Scientist: What is this target?
Target, FliS: MQTATLNHQPEGMVSDRVKIVTMLYDGAINFIIKAKEKLEVGDTVGKTHFIKKTSAIVTELANSLNMDGGEIAINLKNLYDFVLERLIKAEINNSMDALNDAEKVMEILRGSWQEMQEVKQV
Starting antibody, heavy and light variable domains: VH: EVQLQQSGAELVRPGALVKLSCKASGFNFKLWFIHWVKQRPEQGLELIGWILAGTGMTIYDPKFQDKASITADTSSNTAYLQLSSLTSEDTAVYYCARQDSATLDYWGQGTTLTVSS VL: DIKMTQSPSSMSASLGESVTITCKASRDISNKLSWYQQKPWKSPKTLIYYANKLQDGVPSRFSGSGSGQDYSLTISSLESDDTATYYCLQTLLSPFTFGSGTKLELK

Structure prediction before any mutation:
Amino acid sequence: MQTATLNHQPEGMVSDRVKIVTMLYDGAINFIIKAKEKLEVGDTVGKTHFIKKTSAIVTELANSLNMDGGEIAINLKNLYDFVLERLIKAEINNSMDALNDAEKVMEILRGSWQEMQEVKQV
Amino acid sequence: EVQLQQSGAELVRPGALVKLSCKASGFNFKLWFIHWVKQRPEQGLELIGWILAGTGMTIYDPKFQDKASITADTSSNTAYLQLSSLTSEDTAVYYCARQDSATLDYWGQGTTLTVSS
Amino acid sequence: DIKMTQSPSSMSASLGESVTITCKASRDISNKLSWYQQKPWKSPKTLIYYANKLQDGVPSRFSGSGSGQDYSLTISSLESDDTATYYCLQTLLSPFTFGSGTKLELK
């Protein structure tokens, strides 16, 4: 159990936002994986469905950024916009490579987010 | 401040290989896109490709797929452009530039490459 | 890949005049377009991003417009400092692509 050593930020509202962002990353990655599965079997309608779900999550993450947060916020915006660009490419070209790129960046963001929560609380 | 400092001019022979460098400072290099741009004398800007520094992920314009190799070293905050099988067509100024979500917001000073027989 | 058709390739104009440079994309790029100014022997400098947003420190006599496939850069009240080559860049899809450039000279 990590609750005592993982450390919330001091109060519960910050902790809830952290959990919500984690769920959004996990959801986006899951929908990318499902889009890849649909593409592999030639289900273009299913692929587009899961691309749209992924795009909605990443757009929400991008819109939730506080751009007064300096370079980190600009960098996150840049990475979210890259994922959205790769999702457009995947939809237009049925590109497995673009879905793999999107997944890779979301996994990196997920890992960086998780590390930040764990390391700074120990 | 954000800076991209490029390596000095190169004079090389046809058929050779060259590696140009672009050293970044003033930002968190490893999660930023670095582009390489070619400009031949009296000609326009051509985008070669980019790297997402800490990941090694690259995309190239198809025109440069077999000519260019872009790498990065996050321990030195340096991006590299390697050009192979050089010809007079490769004589150009080469720029590196950082991408934000909207634009190429910071540019290096350029490196002149001259391929001379 | 998205092709950018920029025109004209060169132009001459007098001080105080207004000029317009155009870029046409081979598909809708949803305002993912930026404009750059490059003076001789210098690195390019951003003027406009997201089709119509002025970069900090750029004079308001520069403006961008357009949507879909068709975009324009307008320079009003030309000054001698505006002698340069201008480029558009699409940033909708990698690989990103530049227009061919417009060389602006003052008479």

Colleague: It is FliS, a flagellar export chaperone from Nitrospirota, of a family that binds flagellin before export. The site is a helical surface where oily I74, L79, F82, V105 and I108 sit among acidic E71, D81, E85 and D101, basic K77, K89 and K104, and polar N75 and N78. Everything said here about binding, structures and outcomes alike, is computed, not measured.

Scientist: And how does the starting antibody sit on it?

Colleague: Mostly through its heavy chain, numbered, like the light chain, straight along its sequence. In the model, W32, F33, W50, L52 and M57 cover the oily patch and its rim, R98 pairs with E71, and the backbones of L31, Q99 and S101 hydrogen-bond to the target. The light chain adds L93 and S94, both at E85. This is the first baseline.

Scientist: Round 1 is heavy-chain S101L, in the third loop. The serine touches target N78 and D81, and its backbone hydrogen-bonds to N78. Does a larger, oily side chain help?

Colleague: The change is predicted to be deleterious, so the baseline stays. The model settles on no clear placement, leaving no new contacts to read. Perhaps leucine's added bulk is hard to fit beside polar N78 and charged D81.

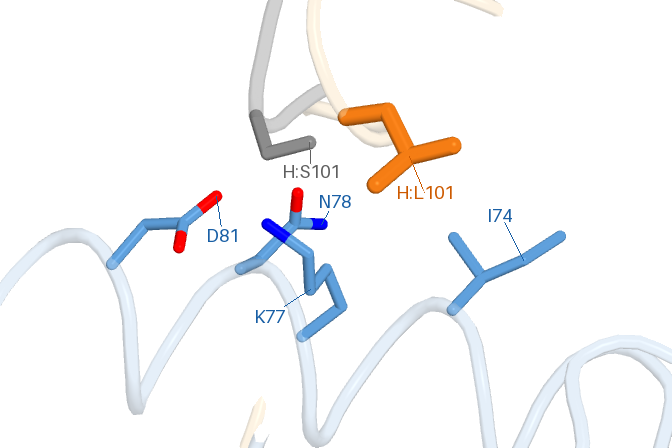
Heavy-chain S101L near target I74, K77, N78 and D81, with the old side chain gray, the new one orange and the target blue. Here and below, any dashes link polar atoms that lie close in one sampled model; the text follows the consensus of the predictions, so the two can differ.

Scientist: Round 2 combines heavy-chain L52D and S101Q with light-chain R27K and S94D. L52, in the second loop, covers target L79; S101 is as before; R27 only grazes I92; S94's backbone bonds to E85.

Colleague: Together they are predicted to be strongly deleterious, and the baseline is unchanged. Again no reliable contacts emerge. An acid in place of an oily residue over L79 is a likely contributor, but the four changes can't be separated.

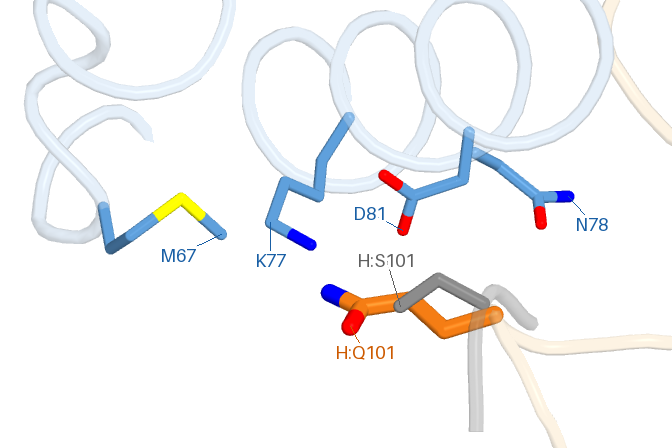
Heavy-chain S101Q laid onto the earlier design's pose, near target M67, K77, N78 and D81.

Scientist: Round 3 is heavy-chain L31V alone. L31 is in the first loop, and its backbone hydrogen-bonds to target N75. Valine has a backbone too, so does it matter?

Colleague: Very much: L31V is predicted to be strongly deleterious, and we keep the baseline. The variant's position is unresolved, so the lost contact can't be traced. Valine is shorter than leucine, which may leave a gap, though the contacts alone don't explain so large a drop.

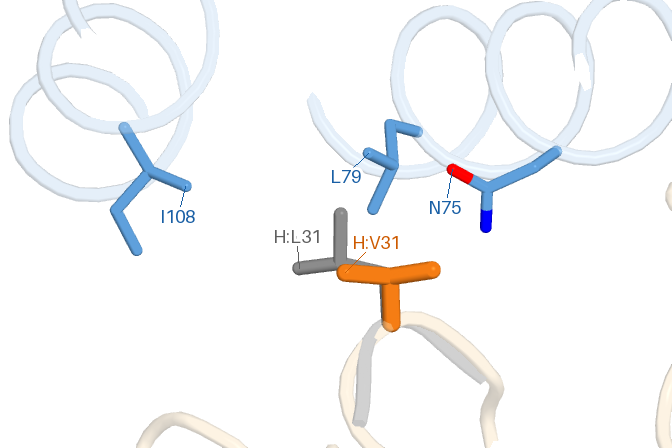
Heavy-chain L31V near target N75, L79 and I108.

Scientist: Round 4 takes heavy-chain R98S with light-chain Y50L, L92D and S94K. R98, in the third loop, forms a salt bridge with target E71. Y50 lightly meets K77 and D81, L92 grazes E85, and S94's backbone bonds to E85.

Colleague: The set is predicted to be strongly deleterious; nothing carries forward. With no dependable pose, the new contacts are unknown. Serine can't replace arginine's positive charge opposite E71, a plausible part of the loss, but no single change can be blamed.

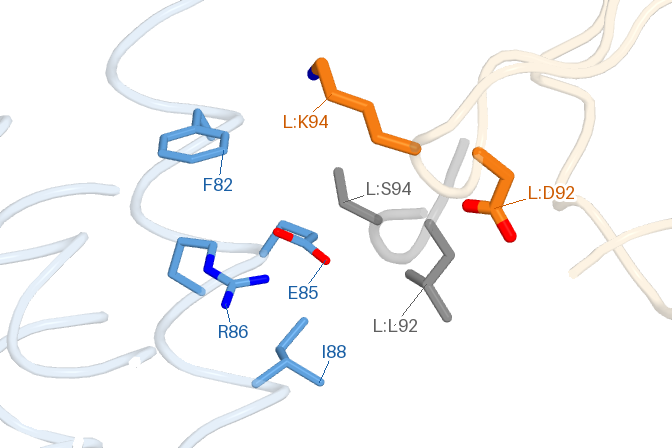
Light-chain S94K and L92D near target F82, E85, R86 and I88.

Scientist: Round 5 is heavy-chain T55A, in the second loop. The threonine rests against target I108. What happens when it is trimmed?

Colleague: T55A is predicted to be beneficial and becomes the new baseline. A55 makes only light contact with K104 and I108, while L31 now also reaches S112. Losing a polar hydroxyl beside oily I108 may help, though the contacts explain the gain only partly.

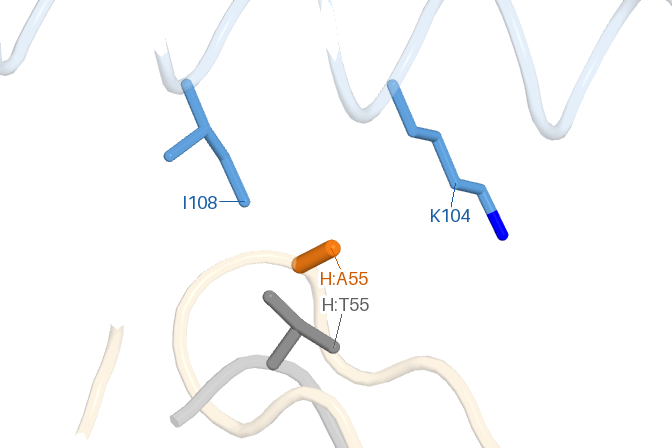
Heavy-chain T55A near target K104 and I108.

Scientist: Round 6 puts heavy-chain L31I and S101D with light-chain K32F and Y50V. L31 bonds to N75 and touches S112; S101 lies on K77 and bonds to N78 through its backbone; K32, in the first light-chain loop, pairs with D81; Y50 still grazes K77 and D81.

Colleague: This combination is predicted to be strongly deleterious, so the T55A design remains the baseline. The model offers no trustworthy new contacts. Phenylalanine can't keep K32's charge pairing with D81, which may contribute, but the changes are confounded.

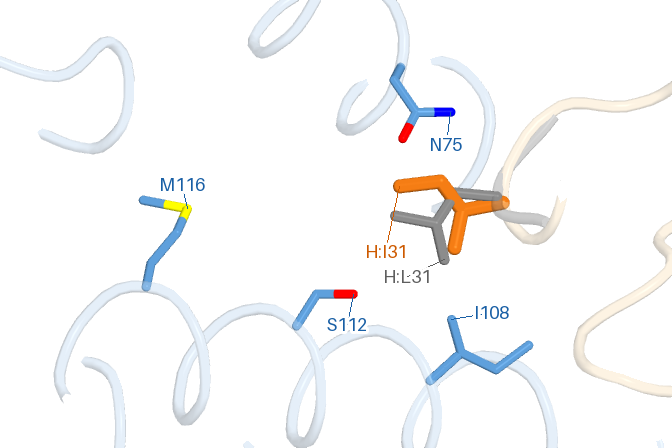
Heavy-chain L31I near target N75, I108, S112 and M116.

Scientist: Round 7 has heavy-chain L31F, R98G and S101D, plus light-chain L93K. L31 and S101 hold the contacts just described, R98 still pairs with E71, and L93, in the third light-chain loop, lies against E85.

Colleague: It is predicted to be strongly deleterious, and the baseline holds. No settled interface replaces the old one. Removing R98's charge opposite E71 is a reasonable suspect, yet the lysine near E85 looks sensible on charge alone, so the group can't say what L93K does by itself.

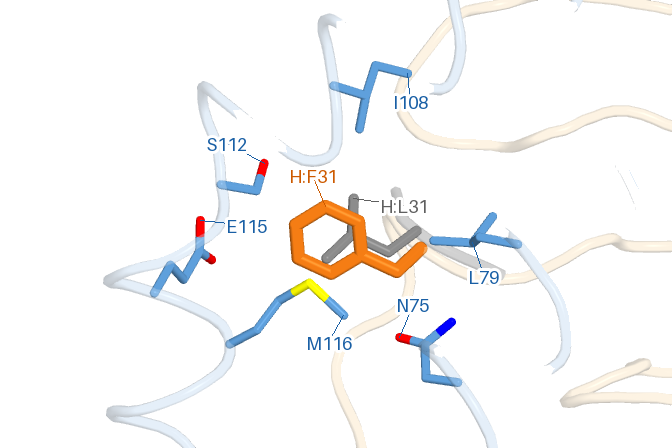
Heavy-chain L31F laid onto the earlier design's pose, near target N75, L79, I108, S112, E115 and M116.

Scientist: Round 8 is light-chain L93D alone. Here the leucine lies against target E85. Doesn't aspartate put two acids together?

Colleague: It does, yet L93D is predicted to be beneficial and joins T55A in the baseline. D93 sits close to the like-charged E85 but also forms a salt bridge with K89. That new pairing probably outweighs the repulsion.

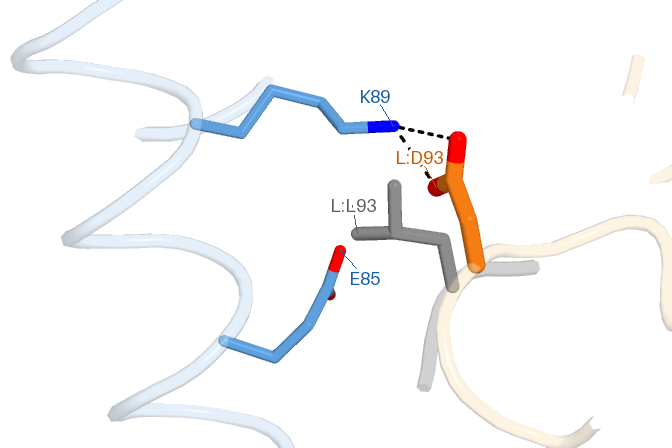
Light-chain L93D near target E85 and K89.

Scientist: Round 9 is heavy-chain Q99L, in the third loop. Q99 has two hydrogen bonds to target N78, one of them from its backbone. Can leucine stand in?

Colleague: Not in this baseline: Q99L is predicted to be strongly deleterious and is dropped. The new residue has no well-defined placement. Leucine's side chain can't hydrogen-bond, so losing that polarity beside N78 is a likely cost.

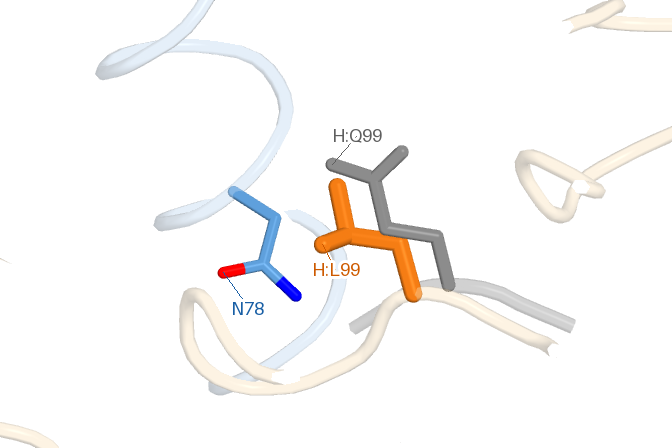
Heavy-chain Q99L near target N78.

Scientist: Round 10 is heavy-chain L52I, in the second loop. L52 now covers both L79 and I108, and isoleucine is just as oily and the same size.

Colleague: Even so, L52I is predicted to be strongly deleterious, and the baseline stands. No firm contacts are available for I52. Since oiliness and size barely change, the different branching may fit this surface poorly.

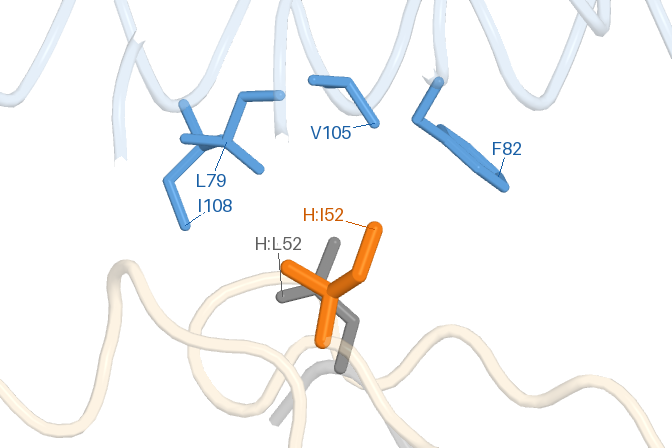
Heavy-chain L52I near target L79, F82, V105 and I108.

Scientist: Round 11 joins heavy-chain N28D and L52F with light-chain Y50H and D93A. N28, in the first loop, grazes E115; L52 covers L79 and I108; Y50 lightly meets K77 and D81; D93 pairs with K89 while sitting near E85.

Colleague: The four are predicted to be strongly deleterious together, so none is kept. The model gives no clear replacement contacts. Alanine can't keep D93's charge pairing with K89, and N28D brings an acid toward E115; either could hurt, but their shares are unknown.

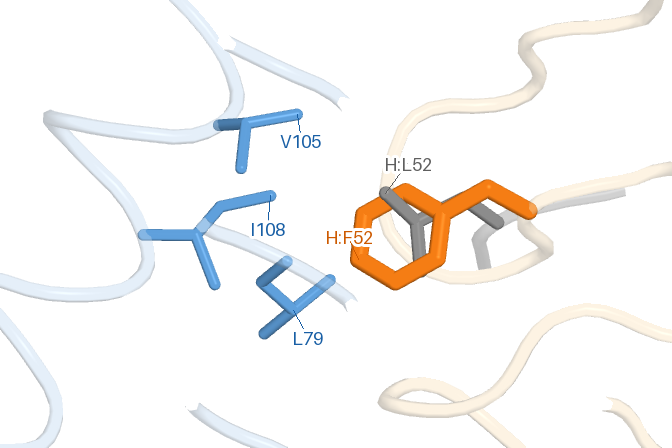
Heavy-chain L52F near target L79, V105 and I108.

Scientist: Round 12 brings heavy-chain G54A, S101L and D105K with light-chain L92F. G54, in the second loop, grazes I108; S101 lies on K77 and N78 and bonds to N78 by its backbone; D105, in the third loop, has no steady target contact; L92 grazes E85.

Colleague: The group is predicted to be strongly beneficial, and all four join the baseline. A54 now rests on I108, though A55 lets go of it. L101 covers I74 and K77 and keeps its backbone bond to N78. F92 still only grazes E85, and K105 touches nothing steadily. More oily contact with I74 and I108 may help, but the credit belongs to the set. S101L scored poorly in round 1 in a different baseline, so its effect seems to depend on its surroundings.

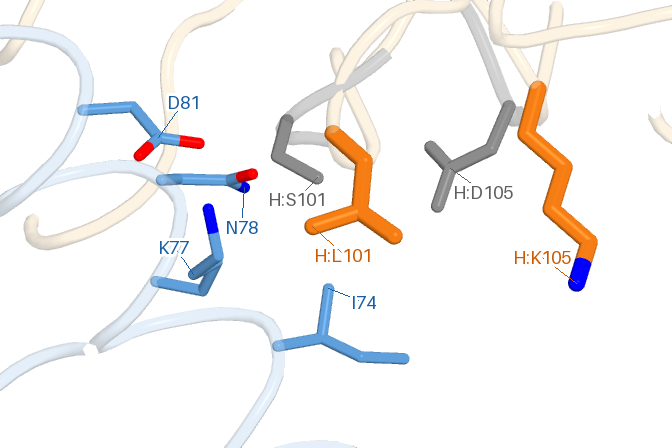
Heavy-chain S101L and D105K near target I74, K77, N78 and D81.

Scientist: Round 13 pairs heavy-chain N28T and Q99F with light-chain D93L and P95D. N28 grazes E115, Q99's backbone bonds to N78, D93 pairs with K89 near E85, and P95, in the third light-chain loop, has no steady contact.

Colleague: Overall this is predicted to be neutral, so the baseline does not move. F99 keeps the backbone bond, and L93 lies on E85 and I88 in place of the K89 pairing. Light-chain K32 and S94 gain polar contacts with E85, while heavy-chain D100 leaves I74. Gains and losses may roughly cancel.

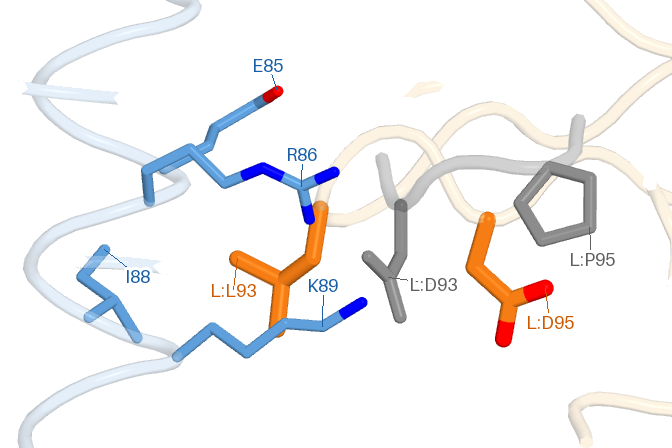
Light-chain D93L and P95D near target E85, R86, I88 and K89.

Scientist: Round 14 is heavy-chain R98G alone. R98, in the third loop, still holds its salt bridge with E71. How much rests on it?

Colleague: A great deal: R98G is predicted to be strongly deleterious, and the baseline survives. G98 has no steady target contact. F27 moves onto E71, but L31 loses its backbone bond to N75, and W32 loses its hydrogen bond there and its contact with I74. Glycine has no charge to offer E71, which likely explains part of the drop.

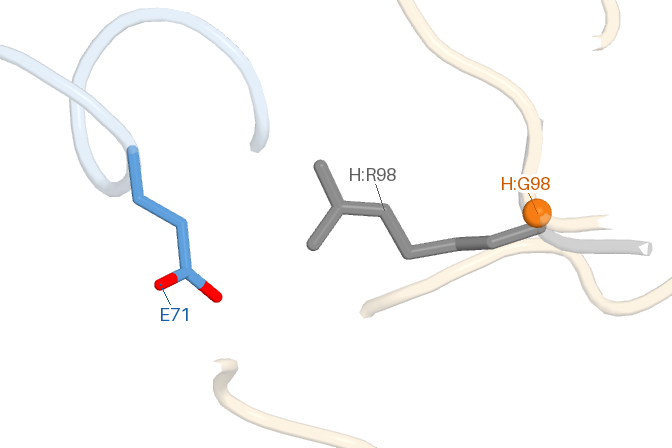
Heavy-chain R98G near target E71.

Scientist: So which design finishes on top?

Colleague: The one from round 12, carrying heavy-chain G54A, T55A, S101L and D105K, and light-chain L92F and L93D. It is predicted to be strongly beneficial relative to the start.
Final antibody, heavy and light variable domains: VH: EVQLQQSGAELVRPGALVKLSCKASGFNFKLWFIHWVKQRPEQGLELIGWILAAAGMTIYDPKFQDKASITADTSSNTAYLQLSSLTSEDTAVYYCARQDLATLKYWGQGTTLTVSS VL: DIKMTQSPSSMSASLGESVTITCKASRDISNKLSWYQQKPWKSPKTLIYYANKLQDGVPSRFSGSGSGQDYSLTISSLESDDTATYYCLQTFDSPFTFGSGTKLELK

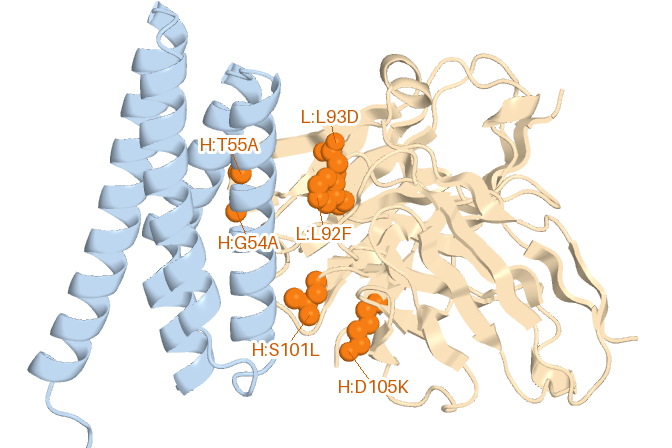
The whole final complex, target pale blue and binder pale orange, with the side chains that differ from the start as orange spheres.

Scientist: What does this target want from a binder, then?

Colleague: The predictions favor a heavy chain that does most of the work. Keep a positive charge at heavy-chain 98 for E71: R98G fails alone, and both groups that remove the arginine fail too. Keep leucine at 31 and 52. L31V and L52I each fail alone, and the other replacements tried there fail in groups, so being oily is not enough. W32, F33, W50 and M57 supply broad oily contact but are never varied, so their importance is inferred only from the model.

Scientist: And the more forgiving positions?

Colleague: Small alanine suits 55, and alanine at 54 comes with a winning group. At 101, leucine is context-dependent, while aspartate and glutamine appear only in failing groups. At 99, leucine fails alone, but phenylalanine is tolerated within a neutral group, so glutamine is the safer choice, not a proven need. At light-chain 93, aspartate can reach K89 and beats leucine when tested alone, though a later group restoring leucine comes out neutral. Avoid giving up the charge opposite E71, or reshaping the leucines over N75 and L79. Whether any of these antibodies really binds remains unknown.